# Mutations in a nanobody designed against ThiS

ThiS is a small bacterial sulfur carrier protein used in thiamine biosynthesis. The binding site spans its strands at residues 33–36 and 59–63, the nearby stretch at 41–44 and the glycine-rich C-terminal tail.

Target sequence: MMELTVNGKKQQFENVSNIIDLLNALEIQRDQVAVMVNGDVIRRADHPTTQLHDGDAVEIITIVGGGA

Starting nanobody: QVQLVESGGGLVQAGGSLRLSCAASGRTSSIKIDGWFRQAPGKEREFVAAIIVSVDDPYYADSVKGRFTISRDNAKNTVYLQMNSLKPEDTAVYYCAALVGLRGTRIDVGSFDYWGQGTQVTVSS

Predicted structure:
Amino acid sequence: MMELTVNGKKQQFENVSNIIDLLNALEIQRDQVAVMVNGDVIRRADHPTTQLHDGDAVEIITIVGGGA
Amino acid sequence: QVQLVESGGGLVQAGGSLRLSCAASGRTSSIKIDGWFRQAPGKEREFVAAIIVSVDDPYYADSVKGRFTISRDNAKNTVYLQMNSLKPEDTAVYYCAALVGLRGTRIDVGSFDYWGQGTQVTVSS
């Protein structure tokens, strides 16, 4: 059980260890978002190897793949 | 504060390739995301591609994935859109855009602060 602050809201997660796990738990398509951890943008290639820790602040920013 | 100028548009036959350039000037160090949009006659401006400057991560509309590639030359403050396997439906005015402030949790056409004048791309069948 891990607590993260995701887009400003505290949430509890089971079986989350890296950014990919978090995106899967939130049902977010990986290729449509940018992810920041504790203020740092994390390269998409590094998502599978970027470990998350209890208390991390994560910002998930959707990049919309269409017009307005 | 930031000026954007597109170039490289033109007429090309279906199946062909074209490379668009977007030269940025002014306070270019403030740019967080570069984007490409397009607008065909009678349609709304639509997202094509974006790149996050700090990490060089690209994002693409589904309609162009696998055919278009966005890239950036930081030394020249220039963003490129390599367009391959062009189709008549790619015909549009292409605009580059720059976002200088990350706001909210969603980036769309309304999020971009600066826009170029546009360059026409016409793909003949």
């Amino acid at each position: 059980m891990m607590e993260l602050t995701v887009n400003g809201k505290k949430q509890q997660f089971e079986n989350v260890s890296n950014i990919i796990d978090l995106l899967n738990a939130l049902e977010i398509q990986r290729d449509q978002v940018a992810v920041m951890v504790n203020g740092d943008v994390i390269r998409r290639a590094d998502h599978p190897t970027t470990q998350l820790h209890d208390g991390d602040a994560v910002e998930i920013i959707t990049i919309v793949g269409g017009g307005a | 504060q930031v000026q954007l100028v597109e170039s490289g548009g033109g007429l090309v036959q279906a199946g062909g390739s074209l490379r668009l350039s977007c030269a940025a000037s002014g306070r270019t160090s403030s740019i967080k995301i570069d984007g490409w949009f397009r607008q065909a006659p009678g349609k709304e401006r639509e997202f094509v591609a974006a790149i996050i400057v700090s990490v060089d991560d690209p994002y693409y509309a589904d309609s162009v994935k696998g055919r278009f590639t966005i890239s950036r030359d930081n030394a020249k403050n220039t963003v490129y859109l390599q367009m391959n396997s062009l189709k008549p439906e790619d015909t549009a005015v292409y605009y580059c855009a720059a976002l200088v402030g990350l706001r909210g949790t969603r980036i769309d056409v309304g999020s971009f602060d600066y826009w170029g004048q546009g360059t026409q791309v016409t793909v003949s069948s």

Structures and binding effects alike are computed, not measured, and may be mistaken. Numbering is sequential along each chain, without an antibody scheme, and residues belong to the binder unless assigned to the target.

## Trial 1: S54R/P58Y/T105F

If S54R/P58Y/T105F is introduced into the starting design, the target is predicted to find it a looser partner. In CDR2, Arg54 loses serine's faint contact with target Val41, while Tyr58 keeps the backbone hydrogen bond to target Arg44. In CDR3, Phe105 adds contact with target Glu59. These small changes do not clearly explain the decline.

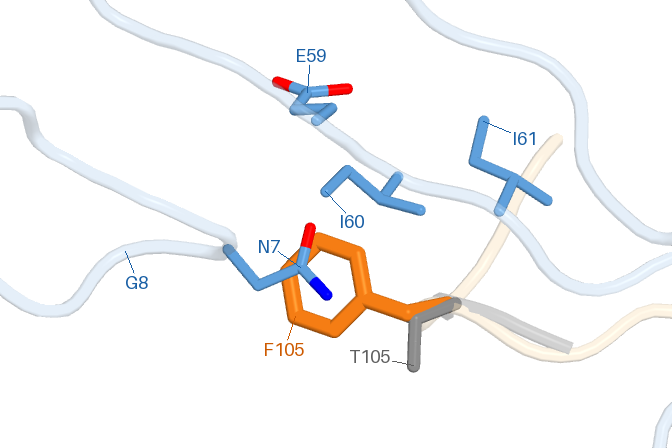
T105F near target Asn7, Glu59 and Ile61, with the old side chain gray, the new one orange and target residues blue. In every panel, a dashed line is a polar contact in that particular model; a bond that most other predictions lack is treated as absent in the text.

## Trial 2: A50L/D57W

Consider A50L/D57W: relative to the starting design, predicted affinity is sharply lowered, and no reliable complex emerges. Asp57 in CDR2 originally lies against target Arg43 and Arg44 and hydrogen-bonds to the latter's backbone. Tryptophan puts a bulky, neutral ring beside these positive charges, although leucine could also crowd target Ile63, which Ala50 only grazes.

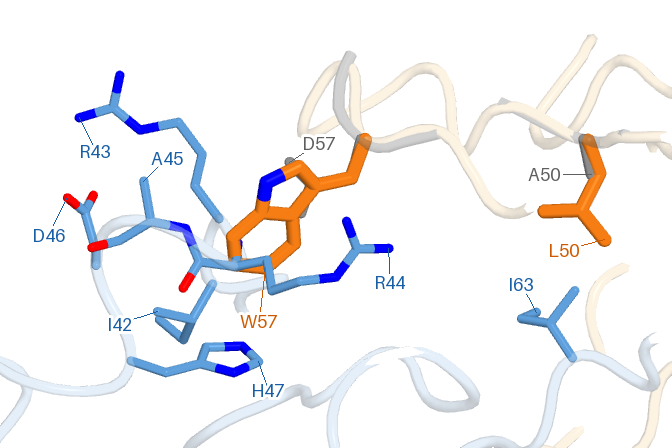
D57W and A50L, laid onto the earlier pose, with target Arg43, Arg44 and Ile63.

## Trial 3: V55Y/T105S

With V55Y/T105S installed, the binder is expected to prove far inferior. Tyr55 in CDR2 adds target Ile42 to valine's contacts with target Val41 and Arg43. Ser105 loses target Asn7 but gains a hydrogen bond involving target Thr62. The contacts do not account for so large a drop.

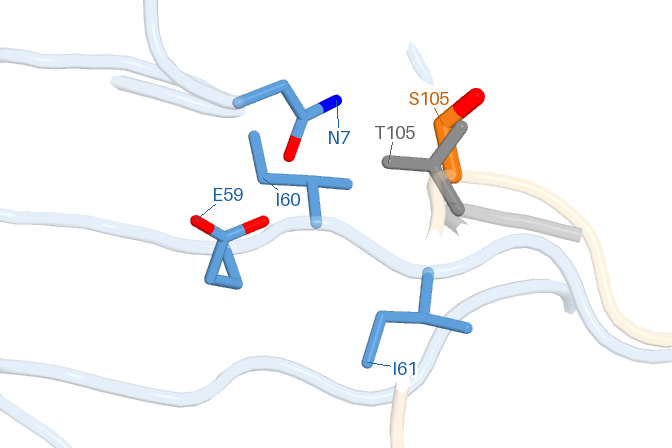
T105S with target Asn7, Glu59, Ile60 and Ile61.

## Trial 4: V55T/I107V

The predicted consequence of V55T/I107V is roughly preserved binding. Thr55, similar in shape to valine, keeps the same neighbors. Val107 in CDR3 loses target Ile61 but retains its backbone hydrogen bonds to target Thr62 and Val64, which may matter more than side-chain length. The starting design stays in place.

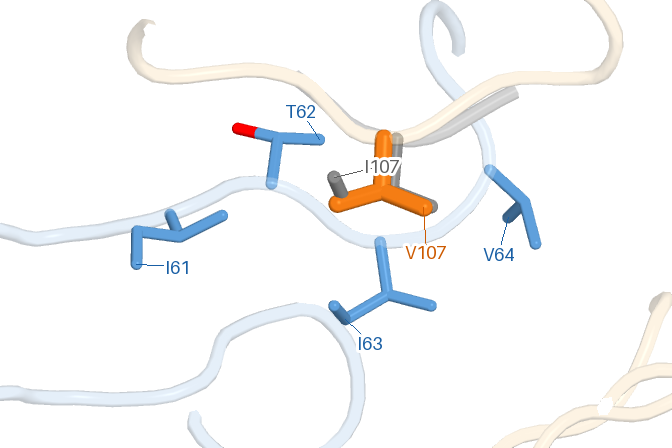
I107V beside target Ile61, Thr62, Ile63 and Val64.

## Trial 5: I33V/Y59N/G104Y

The I33V/Y59N/G104Y variant's computed affinity decreases steeply, and its placement becomes uncertain. Tyr59 in CDR2 normally touches target residues 31–34, Arg44 and Ile63, and hydrogen-bonds to the target's Val33 backbone. Asparagine probably cannot span this surface. Ile33 and Gly104 only brush the target, but their replacements may contribute.

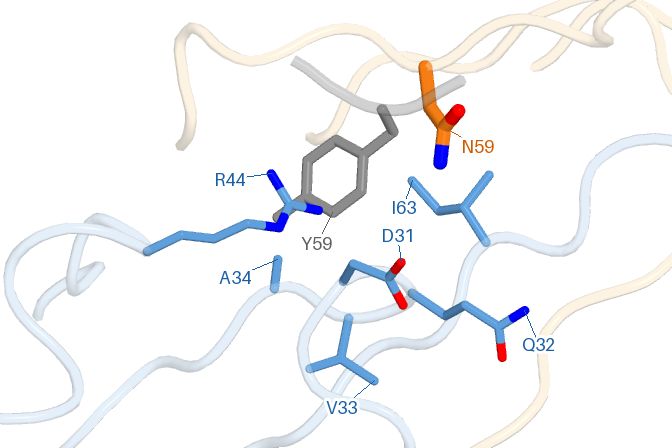
Y59N among target Asp31, Gln32, Val33, Ala34, Arg44 and Ile63.

## Trial 6: Y59W/T105V

In a word, the prediction for Y59W/T105V is worse. Val105 reproduces threonine's contacts. Trp59 keeps target Val33, Ala34 and Ile63 but loses the hydrogen bond and its other neighbors, and Pro58 releases target Arg44. An aromatic ring without tyrosine's shape and hydroxyl appears insufficient.

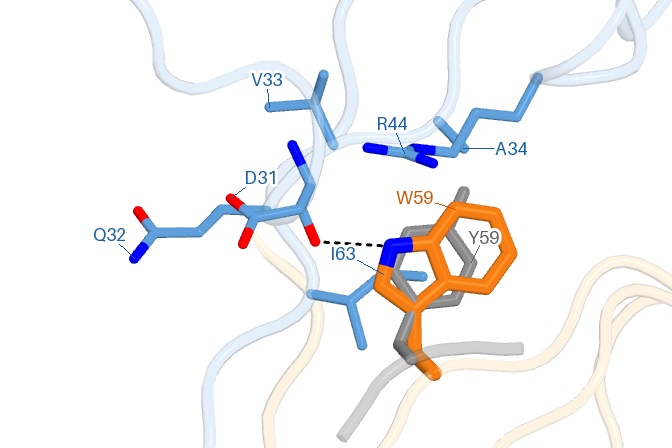
Y59W with target Val33, Ala34, Arg44 and Ile63.

## Trial 7: L102V/I107A

If L102V/I107A is introduced, the target is predicted to find the binder a tighter partner. Val102 in CDR3 reaches target Ile61, whereas leucine has no stable contact. Ala107 gives up target Ile61 and Ile63 but retains both backbone hydrogen bonds. In the framework, Phe47 trades target Val64 for Ile63, and Tyr60 gains a backbone hydrogen bond to target Gly67. The smaller side chains may let the tail settle differently. Both mutations are carried forward.

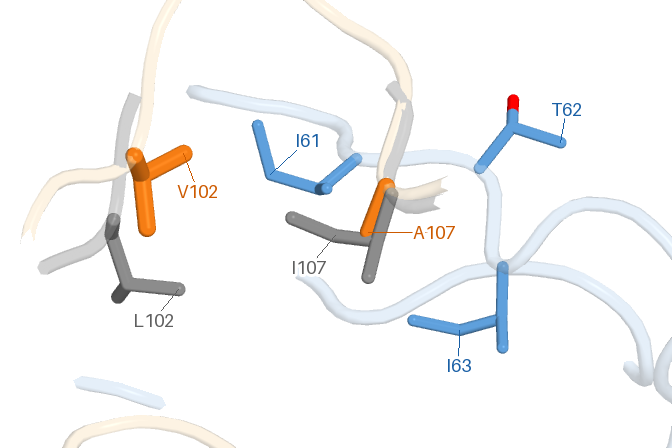
I107A and L102V along target Ile61, Thr62 and Ile63.

## Trial 8: D57G/D108S

Consider D57G/D108S: against the best design so far, modelled affinity is greatly lowered, with no dependable binding geometry. Glycine removes the carboxylate beside target Arg44 and may loosen CDR2. Serine shortens the CDR3 residue resting against target Val64. Either change could be responsible.

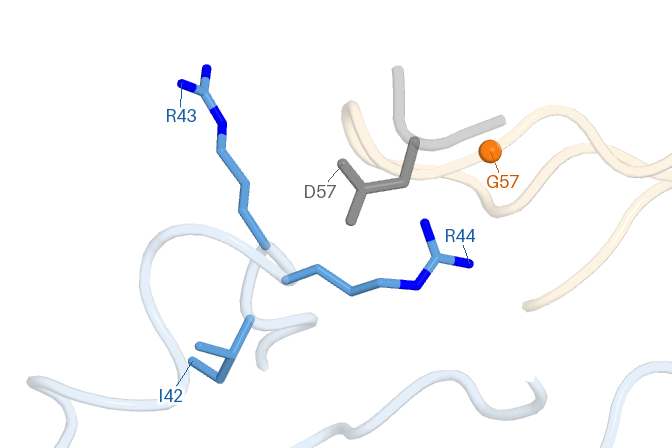
D57G next to target Ile42, Arg43 and Arg44.

## Trial 9: K32L/T105P

With K32L/T105P installed, the binder is expected to prove superior to the best design so far. Lys32 in CDR1 makes no lasting contact, while leucine lightly meets the hydrophobic target residues Val41 and Ile61. Pro105 loses target Asn7 but keeps the backbone hydrogen bond to target Thr62. A better hydrophobic match or a stiffer CDR3 could explain the gain. Both mutations are retained.

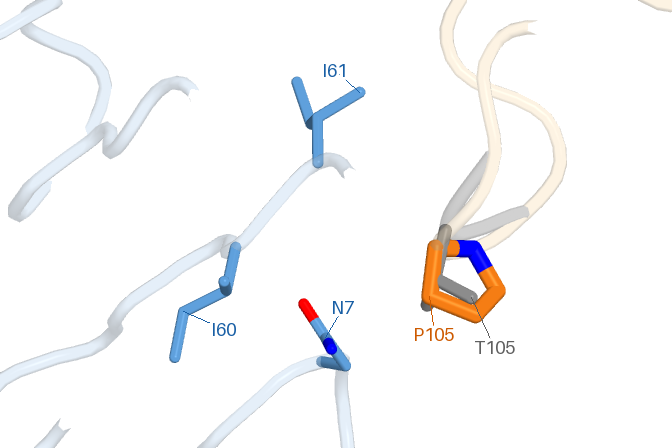
T105P near target Asn7, Ile60 and Ile61.

## Trial 10: Y59V/R106K

The predicted consequence of Y59V/R106K is severely weakened binding, with no trustworthy pose. Tyr59 at this stage hydrogen-bonds to target Val33 and Arg44, which valine's short, nonpolar side chain cannot do. Lys106 preserves the charge of the arginine lying against target Val64, making it the milder change chemically, though it is not tested alone.

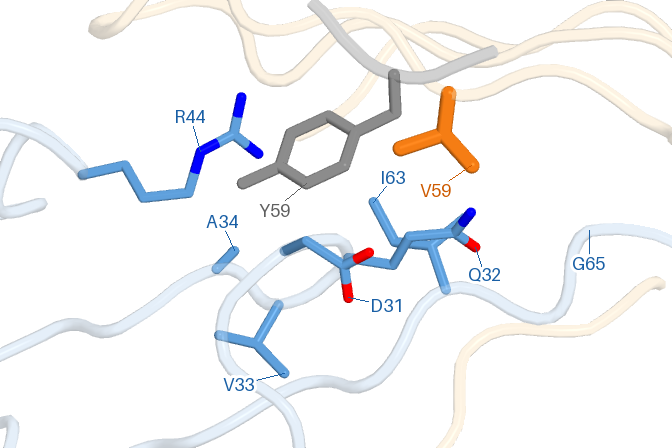
Y59V with target Val33, Arg44, Ile63 and Gly65.

## Trial 11: S54G/P58E/Y59V

The S54G/P58E/Y59V variant's computed affinity decreases greatly. Gly54 loses a marginal contact, and Glu58 keeps the backbone bond to target Arg44. Val59 touches only target Gln32 and Ile63, without either of tyrosine's hydrogen bonds. That loss probably outweighs new contacts elsewhere, such as Leu32 with target Met36.

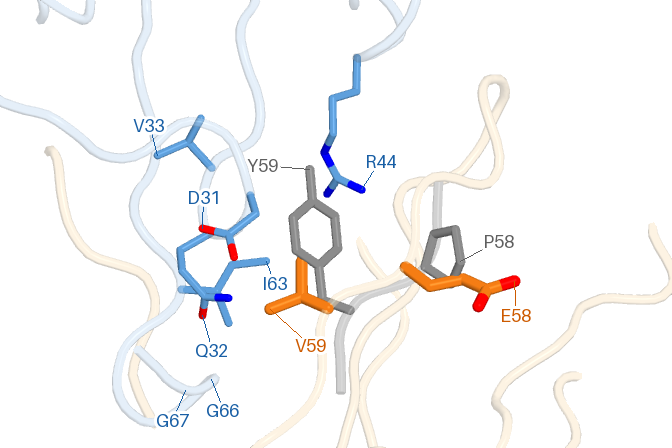
Y59V and P58E near target Gln32, Arg44, Ile63 and Gly67.

## Trial 12: D57N/Y59W

The predicted verdict on D57N/Y59W is much worse, and the complex cannot be modelled with confidence. Asparagine keeps aspartate's size but removes its charge beside target Arg44, while tryptophan removes the tyrosine hydroxyl. Disturbing both of these CDR2 residues may leave the loop without an anchor.

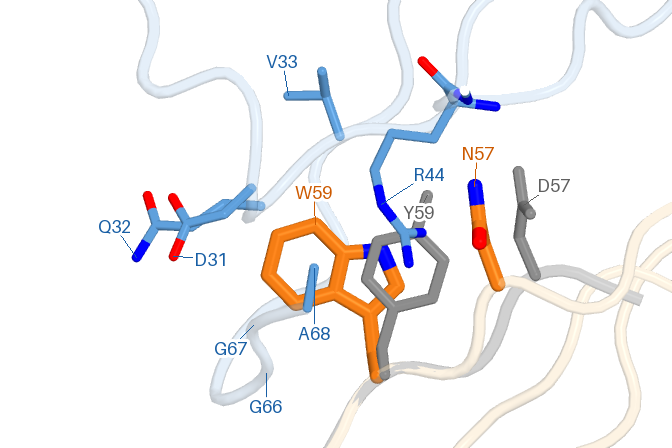
Y59W and D57N, laid onto the earlier pose, with target Gln32, Val33, Arg44 and Gly67.

## Trial 13: S54L/P58Q/Y59W

If S54L/P58Q/Y59W is introduced, the target is predicted to find the binder a far looser partner. Leu54 makes no stable contact, and Gln58 keeps the backbone bond to target Arg44. Trp59 hydrogen-bonds to target Asp31 instead of Val33, and the binder shifts. Asp57 gains a salt bridge to target Arg44, but Ile52 and Val55 lose target Ala34 and Val41, respectively. The larger ring may displace CDR2.

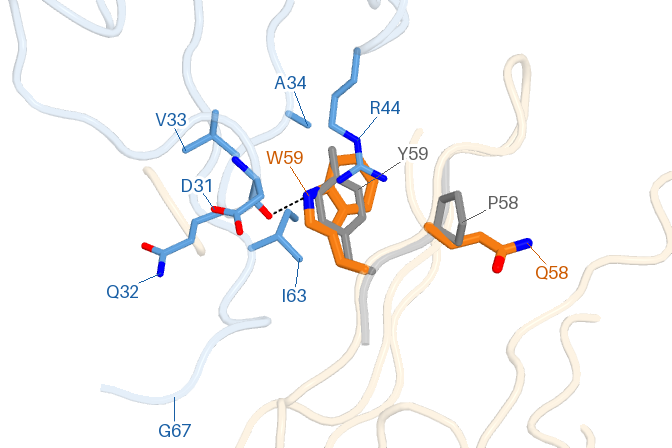
Y59W and P58Q with target Asp31, Val33, Ala34 and Arg44.

## Trial 14: S54P/P58T/G104S

Consider S54P/P58T/G104S: relative to the best design so far, predicted affinity is raised. Pro54 turns serine's glancing contact with target Val41 into a firm, nonpolar one. Thr58 gives up the backbone bond to target Arg44 and skims the tail, while Ser104 stays off the target. Leu32 also gains target Met36, and Val102 gains target Glu59. Closer packing may underlie the improvement, and all three mutations are kept.

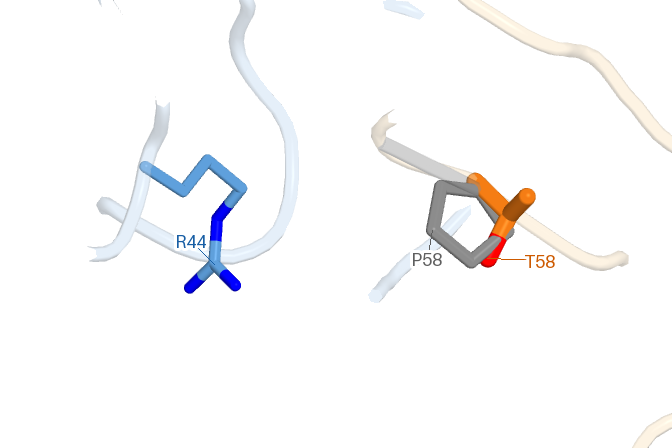
P58T beside target Arg44.

## Trial 15: D57S/Y59E

With D57S/Y59E installed, the binder is expected to prove far inferior, and no credible pose is found. Ser57 lacks the charge that complements the target's arginines. Glu59 replaces a broadly contacting ring with a carboxylate, probably a poor match for hydrophobic target Val33 and Ile63.

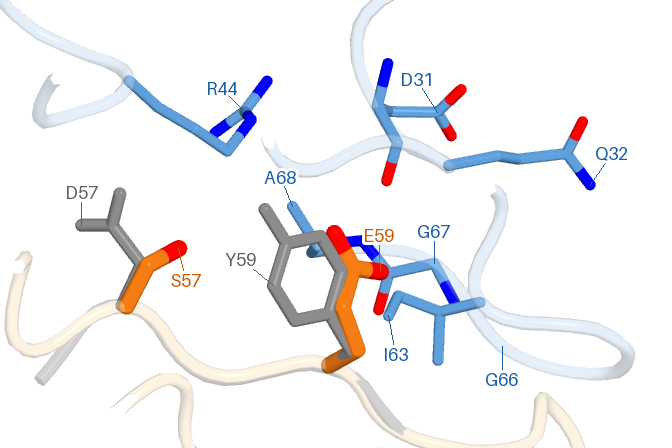
Y59E and D57S, laid onto the earlier pose, with target Gln32, Arg44, Ile63 and Gly67.

## Trial 16: L32F/I33T

The predicted consequence of L32F/I33T is greatly weakened binding, with the binder's position unresolved. Leu32 rests against target Met36, where phenylalanine may be too large. Ile33 lightly touches target Ile61 and Ile63, so threonine would bring a hydroxyl to a nonpolar patch. The two effects cannot be separated.

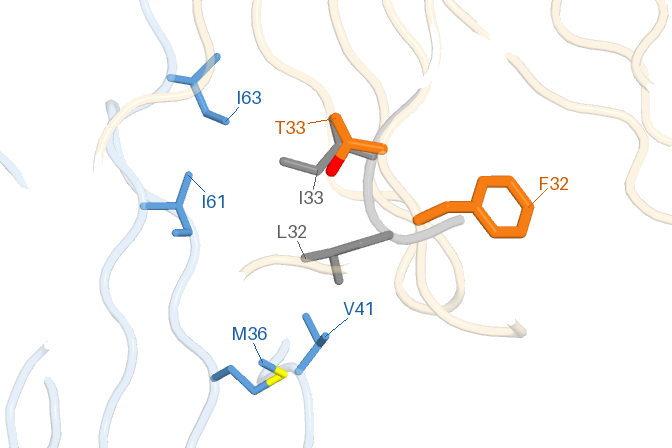
L32F and I33T near target Met36, Val41, Ile61 and Ile63.

## Final design

The best design overall comes from trial 14 and carries K32L/S54P/P58T/L102V/G104S/T105P/I107A. It is predicted to bind far better than the starting nanobody, with a confidently modelled interface.

Final sequence: QVQLVESGGGLVQAGGSLRLSCAASGRTSSILIDGWFRQAPGKEREFVAAIIVPVDDTYYADSVKGRFTISRDNAKNTVYLQMNSLKPEDTAVYYCAALVGVRSPRADVGSFDYWGQGTQVTVSS

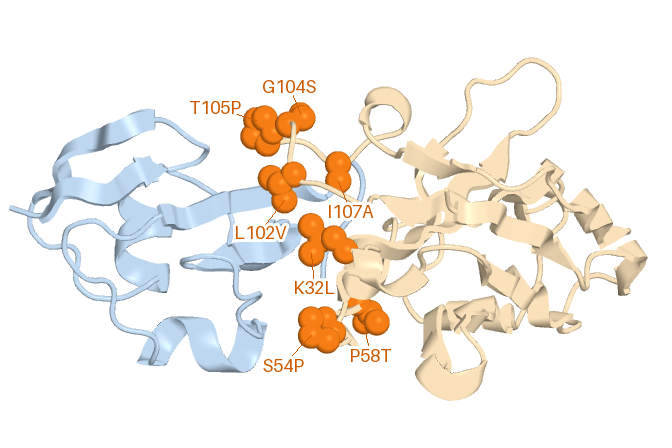
The final complex, with the target pale blue, the binder pale orange and side chains that differ from the start as orange spheres.

## What ThiS wants from a binder

The predictions favor keeping Asp57 beside target Arg43 and Arg44, and Tyr59 bridging target Val33, Arg44, Ile63 and the tail. Every variant replacing either fares worse, although each also carries other mutations.

They also favor backbone pairing, from residues 105 and 107 to target Thr62 and Val64, and from Tyr60 to target Gly67. Proline at 105 and alanine at 107 suffice, with Phe47, Arg106 and Asp108 supporting the tail. Modestly sized nonpolar side chains suit the surrounding patch: Leu32 against target Met36, Pro54 and Val55 against target Val41, and Val102 against target Ile61.

The modelled results argue against removing the charge at 57, substituting even tryptophan at 59, and, more tentatively, adding aromatic bulk at 32, 55 or 105.